Nanobody variants against a HigB family toxin

Target, a type II toxin-antitoxin system HigB family toxin from Cyanobacteriota: MHLITRPRLLEDAEGFPKDIQKEVRAWCSVVKKAEWQCLDDIRSTYSRSVDKVGNFLVFNIKTCRLIVGFNYESQTLYYKYFLTHDEYDQEEWKNDPYFKKVEKE

Starting binder, a 118-residue nanobody: QVQLVESGGGLVQPGGSLRLSCAASGFTSSNPAMIWVRQAPGKGPEWIAYITFLGTIERDDSTKGRFTISRDNAKNTLYLQMTSLKPEDTALYYCARRKFGGYSRKYRGPGTQVTVSS

Folding the sequences together gives this model.
């Protein structure tokens, strides 16, 4: 799948611990090779470390949360947020217009 | 518009101490996580620490015994207390805010230079 954009995610990850930065790079490598068609495909790799919340996929990256938009038809993930646990629990990311979007991505 | 201005850098001898400050302005009512990052000549950026609004702190293992992050929410000011400074701590030190609660972008200040030399 394509990630829009990998450079932006990696730049944002510079604000996090080194072990989390390594996990973000590993995640990007998995995404580059993946051909996921549904959440169950993703869960074959990430098990309980991924969930769909509204129109987003939320990945657990250690104590952090990686939030992406997705389009399986175009094989594209859209980087939205990379959050600490506290930031994620404040739920301000749910104010993103794409969170409740019911239209095709 | 968010503005971040670092200060408190300078030339110190090994074993010395510095307190870096980051004055933040232009925030709305949200209180994003704040970060210290440094960059030495010829190296990539190196994460030091962050602090969230709720006071959750993470620090890099290599410096956590010597560097302490804190925040004064009333003054919108971030601090990095550095002690037992070493020549390898020589770098440009940046504060940044994290993207939070929407389309707000990560934002870094211009940095403050710390030089540890005898």
């Amino acid at each position: 799948m394509h990630l829009i954009t990998r450079p932006r995610l990696l730049e944002d990850a510079e604000g996090f611990p080194k072990d989390i930065q390594k996990e973000v790079r590993a995640w990007c490598s998995v995404v580059k090779k993946a051909e996921w068609q549904c959440l169950d495909d993703i869960r074959s790799t990430y098990s309980r470390s991924v969930d769909k919340v509204g129109n987003f996929l939320v990945f657990n990256i250690k104590t952090c949360r990686l939030i992406v938009g997705f389009n399986y038809e175009s094989q594209t993930l859209y980087y939205k947020y990379f959050l600490t646990h506290d930031e994620y629990d404040q739920e301000e990311w749910k104010n993103d217009p794409y969170f409740k979007k019911v239209e095709k991505e | 518009q968010v503005q971040l201005v670092e200060s408190g850098g300078g030339l110190v001898q090994p074993g010395g101490s510095l307190r870096l400050s980051c004055a933040a302005s232009g925030f709305t009512s949200s209180n994003p996580a704040m970060i210290w990052v440094r960059q030495a000549p010829g190296k990539g950026p190196e994460w030091i620490a962050y602090i969230t609004f709720l006071g959750t702190i993470e620090r890099d293992d290599s410096t956590k015994g010597r560097f302490t992050i804190s925040r004064d929410n009333a003054k919108n000011t971030l601090y990095l207390q550095m002690t037992s400074l070493k020549p390898e701590d020589t770098a440009l030190y940046y504060c940044a805010r994290r993207k939070f609660g929407g389309y707000s972008r990560k934002y870094r200040g211009p940095g403050t230079q710390v030089t540890v030399s005898s």

Numbering runs sequentially along each chain and follows no antibody scheme. All structures and binding outcomes here are computed predictions, with no measurements behind them.

At one end of the site, binder Trp47 lies against target Gly15, Phe16 and Pro17, binder Ile35 meets Gly15, and binder Glu46 and Asp60 form salt bridges with target Lys18. At the other, Thr52, Leu54 and Thr56 of the binder's CDR2 loop gather around target Asp86. Binder Tyr50 spans target Phe16, Pro17 and Thr84, and the CDR3 loop contributes Arg98 and Phe100. Each candidate mutates the baseline, the best binder so far.

From what the model says, combining Pro32Lys, Thr52Asn, Phe100Arg and Arg105Glu likely diminishes binding. In the baseline, Thr52 hydrogen-bonds to target Asp86 and Phe100 rests against target Glu92, while the other two positions lack steady contacts. Disturbing either interaction could hurt, but the candidate cannot be placed reliably on the target.

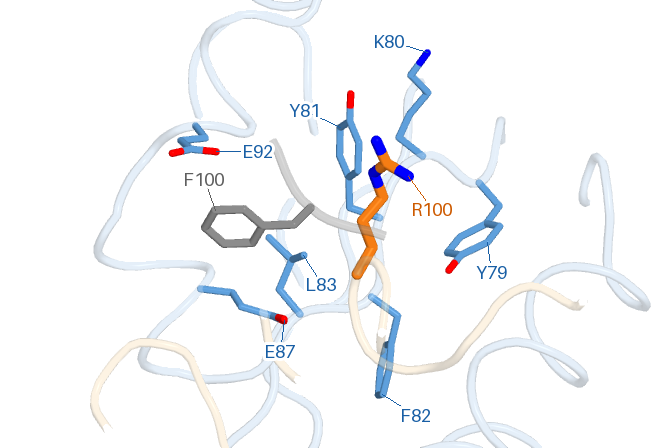
Phe100Arg overlaid on the baseline pose near target Tyr81, Glu87 and Glu92, with the old side chain gray, the new one orange and target residues blue. Each close-up shows one of several predicted models, with close polar atoms joined by dashes; the text follows the consensus of the predictions, so the two can differ.

The affinity prediction for Glu58Tyr with Phe100Leu is a decline from the baseline. Binder Glu58 only grazes target Pro17, and Phe100 lies on target Glu92. The pair trades a charge for a ring and a ring for a branched chain; without a dependable structure, neither can be singled out.

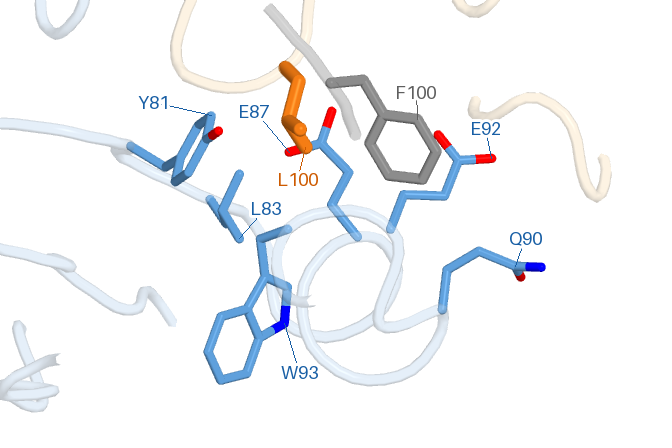
Phe100Leu among target Tyr81, Leu83, Glu92 and Trp93.

It seems from the model that Arg98Tyr, Phe100Asn, Gly101His and Gly102Glu together are unfavorable to binding. Binder Arg98 contacts target Phe16 and Glu87 and hydrogen-bonds to the backbone of target Phe82. Losing that positive side chain and two flexible glycines may unsettle the loop, though its new placement is uncertain.

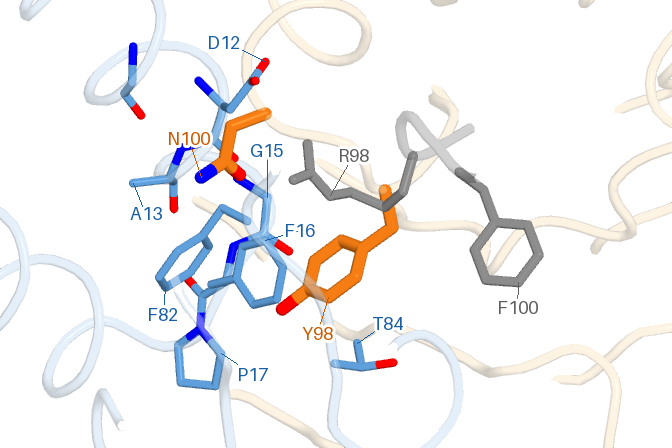
Phe100Asn and Arg98Tyr overlaid on the baseline pose near target Phe16, Phe82 and Thr84.

Thr52Lys, Arg98Leu, Gly102Tyr and Tyr103Trp may, by prediction, make the binder less potent at binding the target. They remove the hydroxyl that bonds to target Asp86 and the donor to the target Phe82 backbone, and enlarge two loop residues with no steady contacts. No trustworthy pose shows which matters.

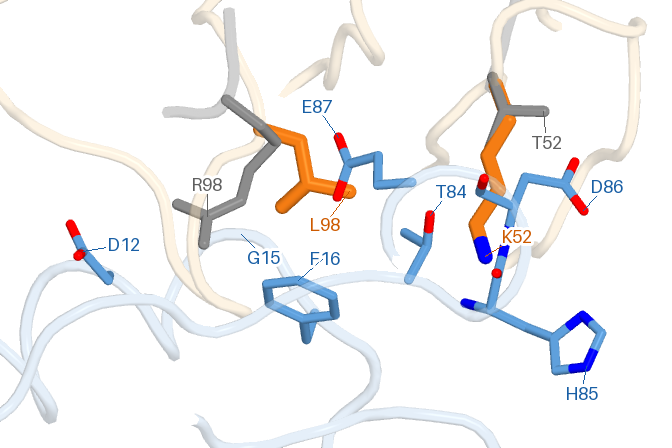
Arg98Leu and Thr52Lys overlaid on the baseline pose near target Phe16, Asp86 and Glu87.

According to the model, Tyr103His with Arg105Thr likely weakens binding. Neither original residue touches the target consistently in this baseline, and the candidate's pose is unresolved, so the contacts do not explain the result.

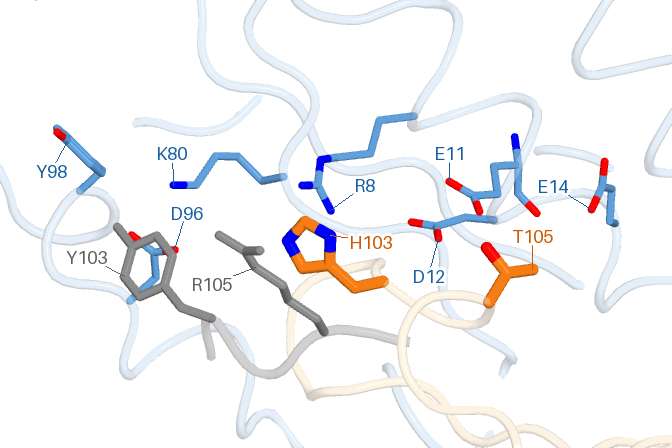
Tyr103His and Arg105Thr overlaid on the baseline pose near target Arg8, Glu11, Asp12 and Glu14.

For Glu58Arg alone, predicted affinity falls below the baseline. The mutation reverses a charge at the interface's edge, where binder Glu58 brushes target Pro17. That faint contact explains little, and the arginine has no reliable placement.

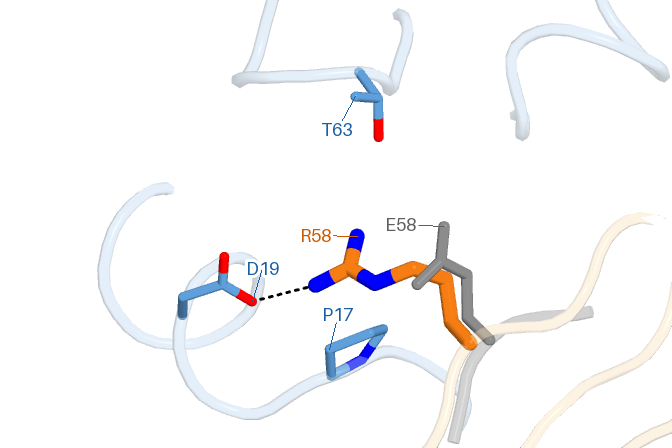
Glu58Arg near target Pro17, Asp19 and Thr63.

Placed in the baseline, Arg98Lys, Lys99Glu, Phe100Leu and Ser104Ile appear favorable to modelled binding. Binder Lys98 keeps the arginine's contacts and adds a salt bridge with target Glu87. Leu100 retains target Glu92 and also reaches target Tyr81, a suitable partner for a nonpolar chain. Ile104 skims the target helix from Glu11 to Gly15, while Glu99, like the lysine before it, has no steady contact. Phe100Leu also belongs to an earlier losing pair, so credit goes to the set. All four mutations carry forward.

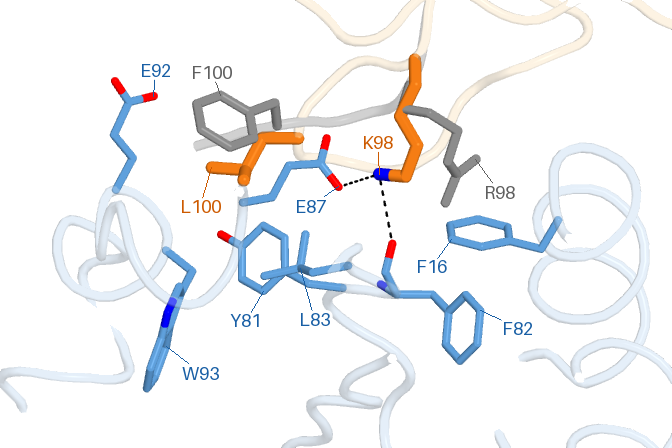
Arg98Lys and Phe100Leu with target Phe16, Tyr81, Phe82, Glu87 and Glu92.

Ile35Val, Leu100Val, Gly102Ala and Arg105Glu are predicted to leave the binder far less potent at binding. In the new baseline, Arg105 forms salt bridges with target Glu11 and Glu14, which would probably repel a glutamate. The valines also shorten side chains touching target Gly15 and Tyr81, and alanine adds bulk near target Asp12. With the pose uncertain, any of these could contribute.

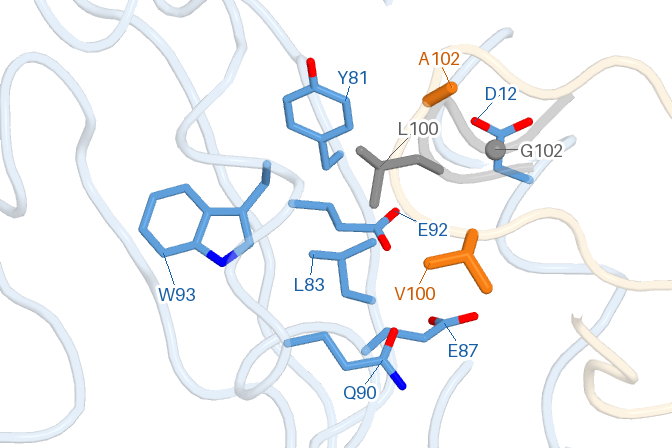
Leu100Val and Gly102Ala near target Asp12, Tyr81 and Glu92.

The model suggests that Thr52Ser, Lys98Arg, Tyr103Val and Arg105Lys greatly diminish binding, and it settles on no pose. Three swaps look conservative, yet each alters a polar contact: binder Thr52 with target Asp86, Lys98 with target Glu87, and Arg105 with target Glu11 and Glu14. The Tyr103 ring against target Arg8 also goes. Shape and reach may matter alongside charge.

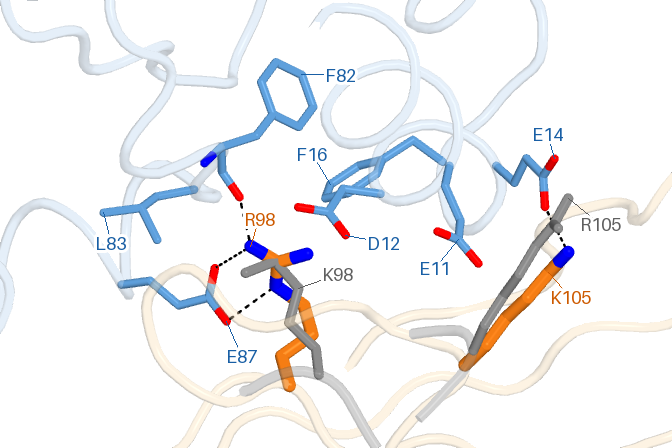
Lys98Arg and Arg105Lys near target Glu11, Glu14, Phe82 and Glu87.

The affinity prediction for Phe53Lys is a decline. Binder Phe53 only lightly touches target Gln90, so contacts say little, and the lysine cannot be confidently positioned. Nearby target acids evidently do not guarantee that a positive charge helps.

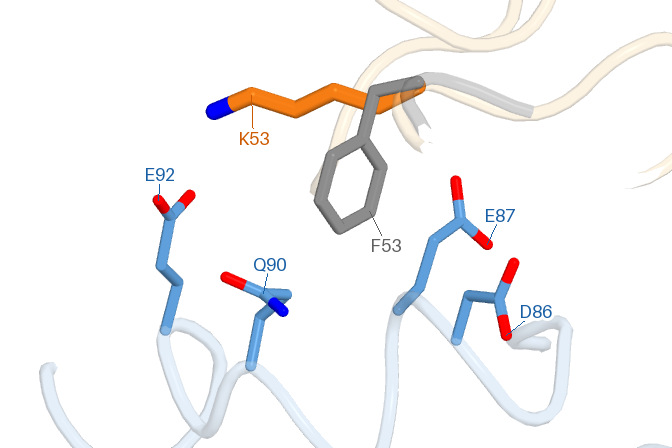
Phe53Lys near target Asp86, Glu87, Gln90 and Glu92.

Thr56Trp with Arg105Asp seems strongly unfavorable to predicted binding. Tryptophan removes the hydroxyl that bonds to target Asp86, and aspartate puts a negative charge where arginine pairs with target Glu11 and Glu14. Both are plausible costs, though no dependable structure confirms them.

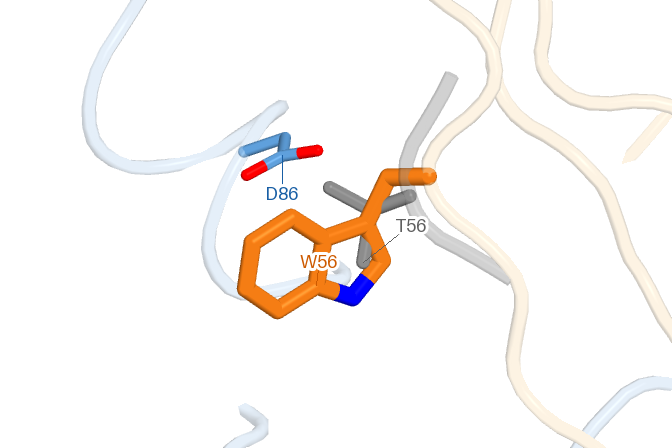
Thr56Trp overlaid on the baseline pose beside target Asp86.

Gly101Ser may, by prediction, make the binder more potent at binding the target. The glycine makes only glancing contact with target Asp12, Lys80 and Tyr81, whereas the serine's backbone hydrogen-bonds to target Arg8. Since the bond comes from the main chain, serine may act by favoring a useful loop shape. It joins the baseline.

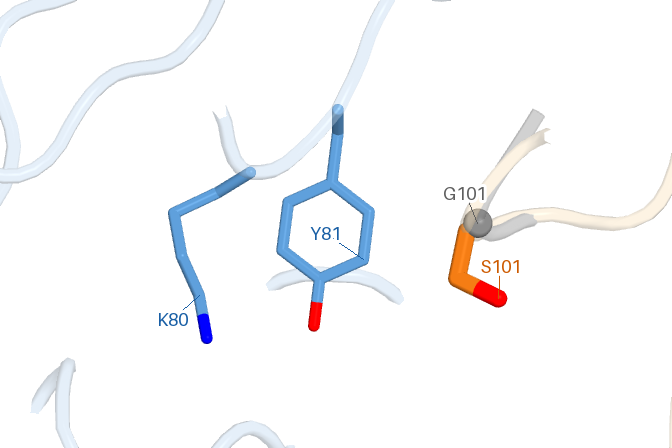
Gly101Ser beside target Lys80 and Tyr81.

From what the model says, Thr56Val with Arg105Tyr likely diminishes binding sharply. Valine resembles threonine in shape but its side chain cannot hydrogen-bond to target Asp86, and tyrosine offers no charge to target Glu11 and Glu14. Lost polar pairing is a reasonable inference, though the pose is undetermined.

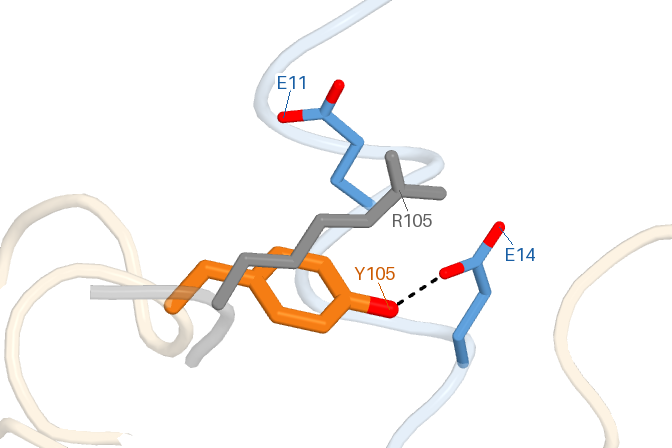
Arg105Tyr beside target Glu11 and Glu14.

With Arg105Asn alone, computed affinity declines from the baseline. Asparagine still touches target Glu11 and hydrogen-bonds to it, but the salt bridges to Glu11 and Glu14 vanish. This isolated change suggests that a short, neutral donor cannot replace a long, positive side chain here.

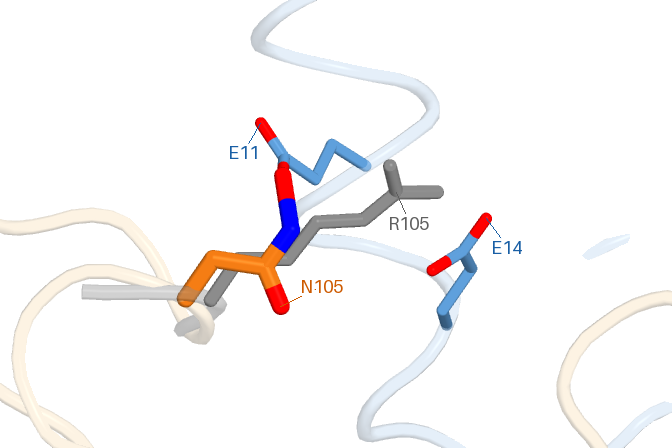
Arg105Asn beside target Glu11 and Glu14.

Tyr50Trp appears highly unfavorable to modelled binding. Tryptophan meets the same target residues as tyrosine: Phe16, Pro17 and Thr84. However, binder Thr52 loses its packing against target Thr84 and Asp86, and binder Thr56 loses its hydrogen bond to Asp86. The larger ring probably displaces the neighboring stretch of CDR2.

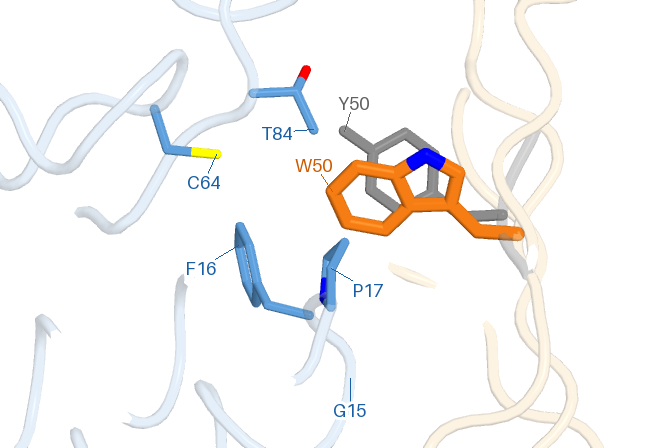
Tyr50Trp with target Phe16, Pro17 and Thr84.

Pro32Tyr with Tyr103Arg is predicted to render the binder far more potent at binding. Local contacts do not explain this: position 32 has no steady contact before or after, and Arg103 stays against target Arg8 while losing the tyrosine residue's hydrogen bonds to target Arg8 and Asp12. Elsewhere, binder Leu100 gains contact with target Glu87, and the Ser101 backbone exchanges its bond to target Arg8 for bonds to target Tyr79 and the Phe82 backbone. CDR3 may be settling into a better fit, through either mutation or both. Both carry forward.

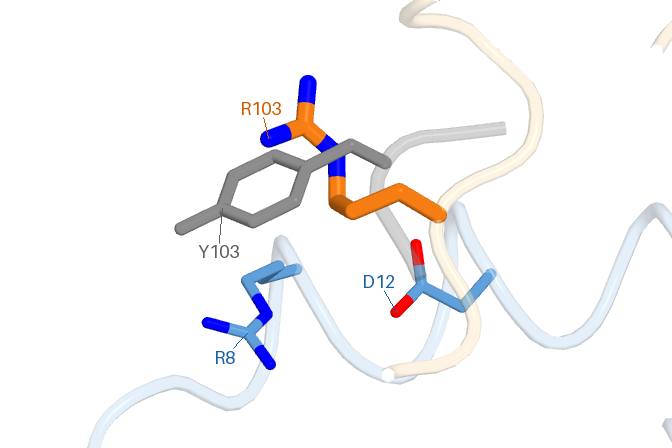
Tyr103Arg beside target Arg8 and Asp12.

The model indicates that Ile35Leu with Arg105Ile likely weakens binding greatly. Leucine changes the branching against target Gly15, and isoleucine cannot form salt bridges with target Glu11 and Glu14. The lost charge echoes Arg105Asn, but no reliable pose helps separate the two effects.

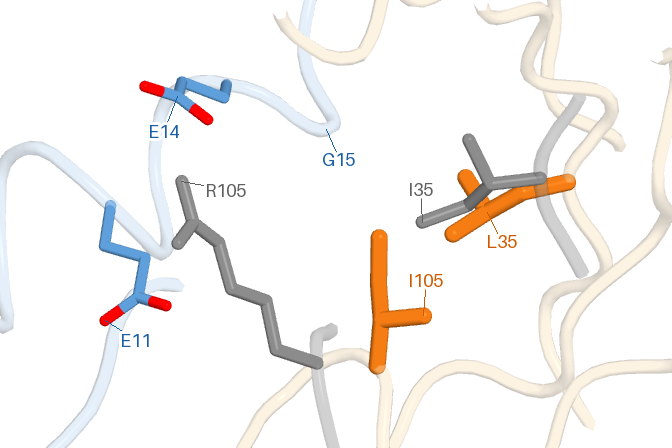
Arg105Ile and Ile35Leu near target Glu11, Glu14 and Gly15.

For Phe53Leu, Ser101Glu, Arg103His and Ile104Ala, the affinity prediction is a steep decline. Baseline Phe53 now lies against target Asp86, Glu87 and Gln90, Arg103 against target Arg8, and Ile104 against target Glu14 and Gly15. Smaller side chains may loosen that packing, while glutamate could disturb the backbone bonds of binder position 101. The candidate's own arrangement remains unclear.

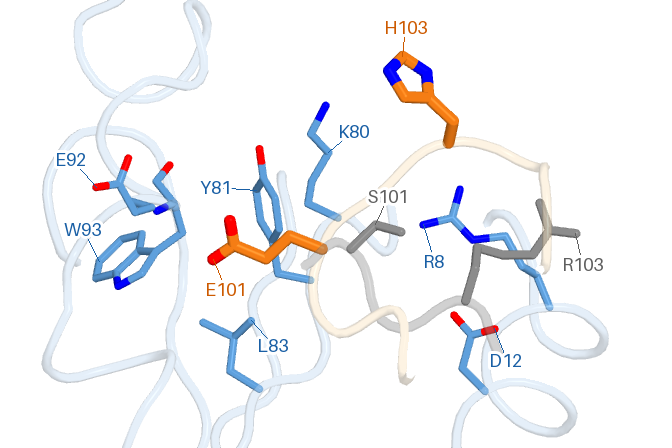
Ser101Glu and Arg103His overlaid on the baseline pose near target Arg8, Asp12, Lys80 and Tyr81.

It seems that Tyr50Ala is strongly unfavorable to predicted binding. Binder Tyr50 rests on target Thr84 in this baseline, and without the ring the model finds no convincing placement. Taken with Tyr50Trp, this suggests that the position needs a side chain of about tyrosine's size.

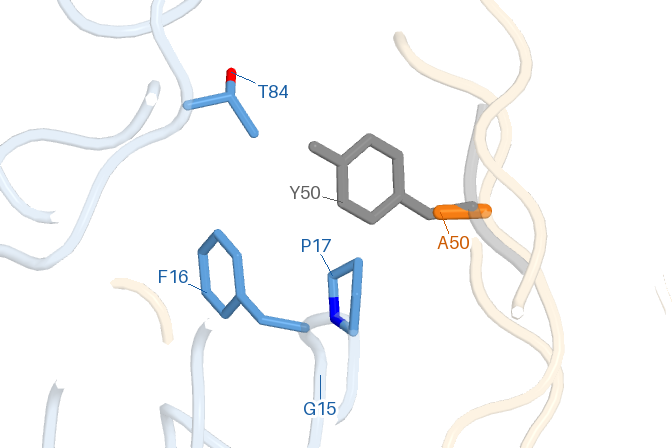
Tyr50Ala near target Phe16, Pro17 and Thr84.

The best design overall carries Pro32Tyr, Arg98Lys, Lys99Glu, Phe100Leu, Gly101Ser, Tyr103Arg and Ser104Ile. It is predicted to bind far better than the start, with a confidently modelled interface.

Its sequence: QVQLVESGGGLVQPGGSLRLSCAASGFTSSNYAMIWVRQAPGKGPEWIAYITFLGTIERDDSTKGRFTISRDNAKNTLYLQMTSLKPEDTALYYCARKELSGRIRKYRGPGTQVTVSS

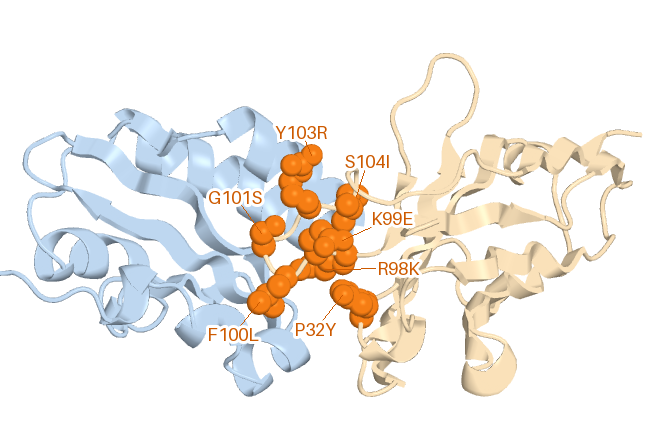
The whole final complex, with the target pale blue, the binder pale orange and side chains that differ from the start as orange spheres.

The predictions favor a binder that meets this target's charges with well-placed partners: arginine at binder position 105 for target Glu11 and Glu14, lysine at 98 for target Glu87, and threonines at 52 and 56 for target Asp86. Binder Glu46 and Asp60 pair with target Lys18, and Trp47 covers target Gly15 to Pro17, though no candidate tests these three.

For packing, the model prefers tyrosine at binder position 50 and phenylalanine at 53, with aliphatic chains at 35, 100 and 104. Serine at 101 suits a loop whose backbone bonds to target Tyr79 and Phe82. Binder Tyr32 and Arg103 are supported only as a pair, and Lys98, Glu99, Leu100 and Ile104 only as a set.

The predictions argue against enlarging or stripping the ring at binder position 50, putting a positive charge at 53 or 58, and replacing Arg105. Every candidate that alters Ile35, Thr52 or Thr56 also fares worse, although always alongside other mutations.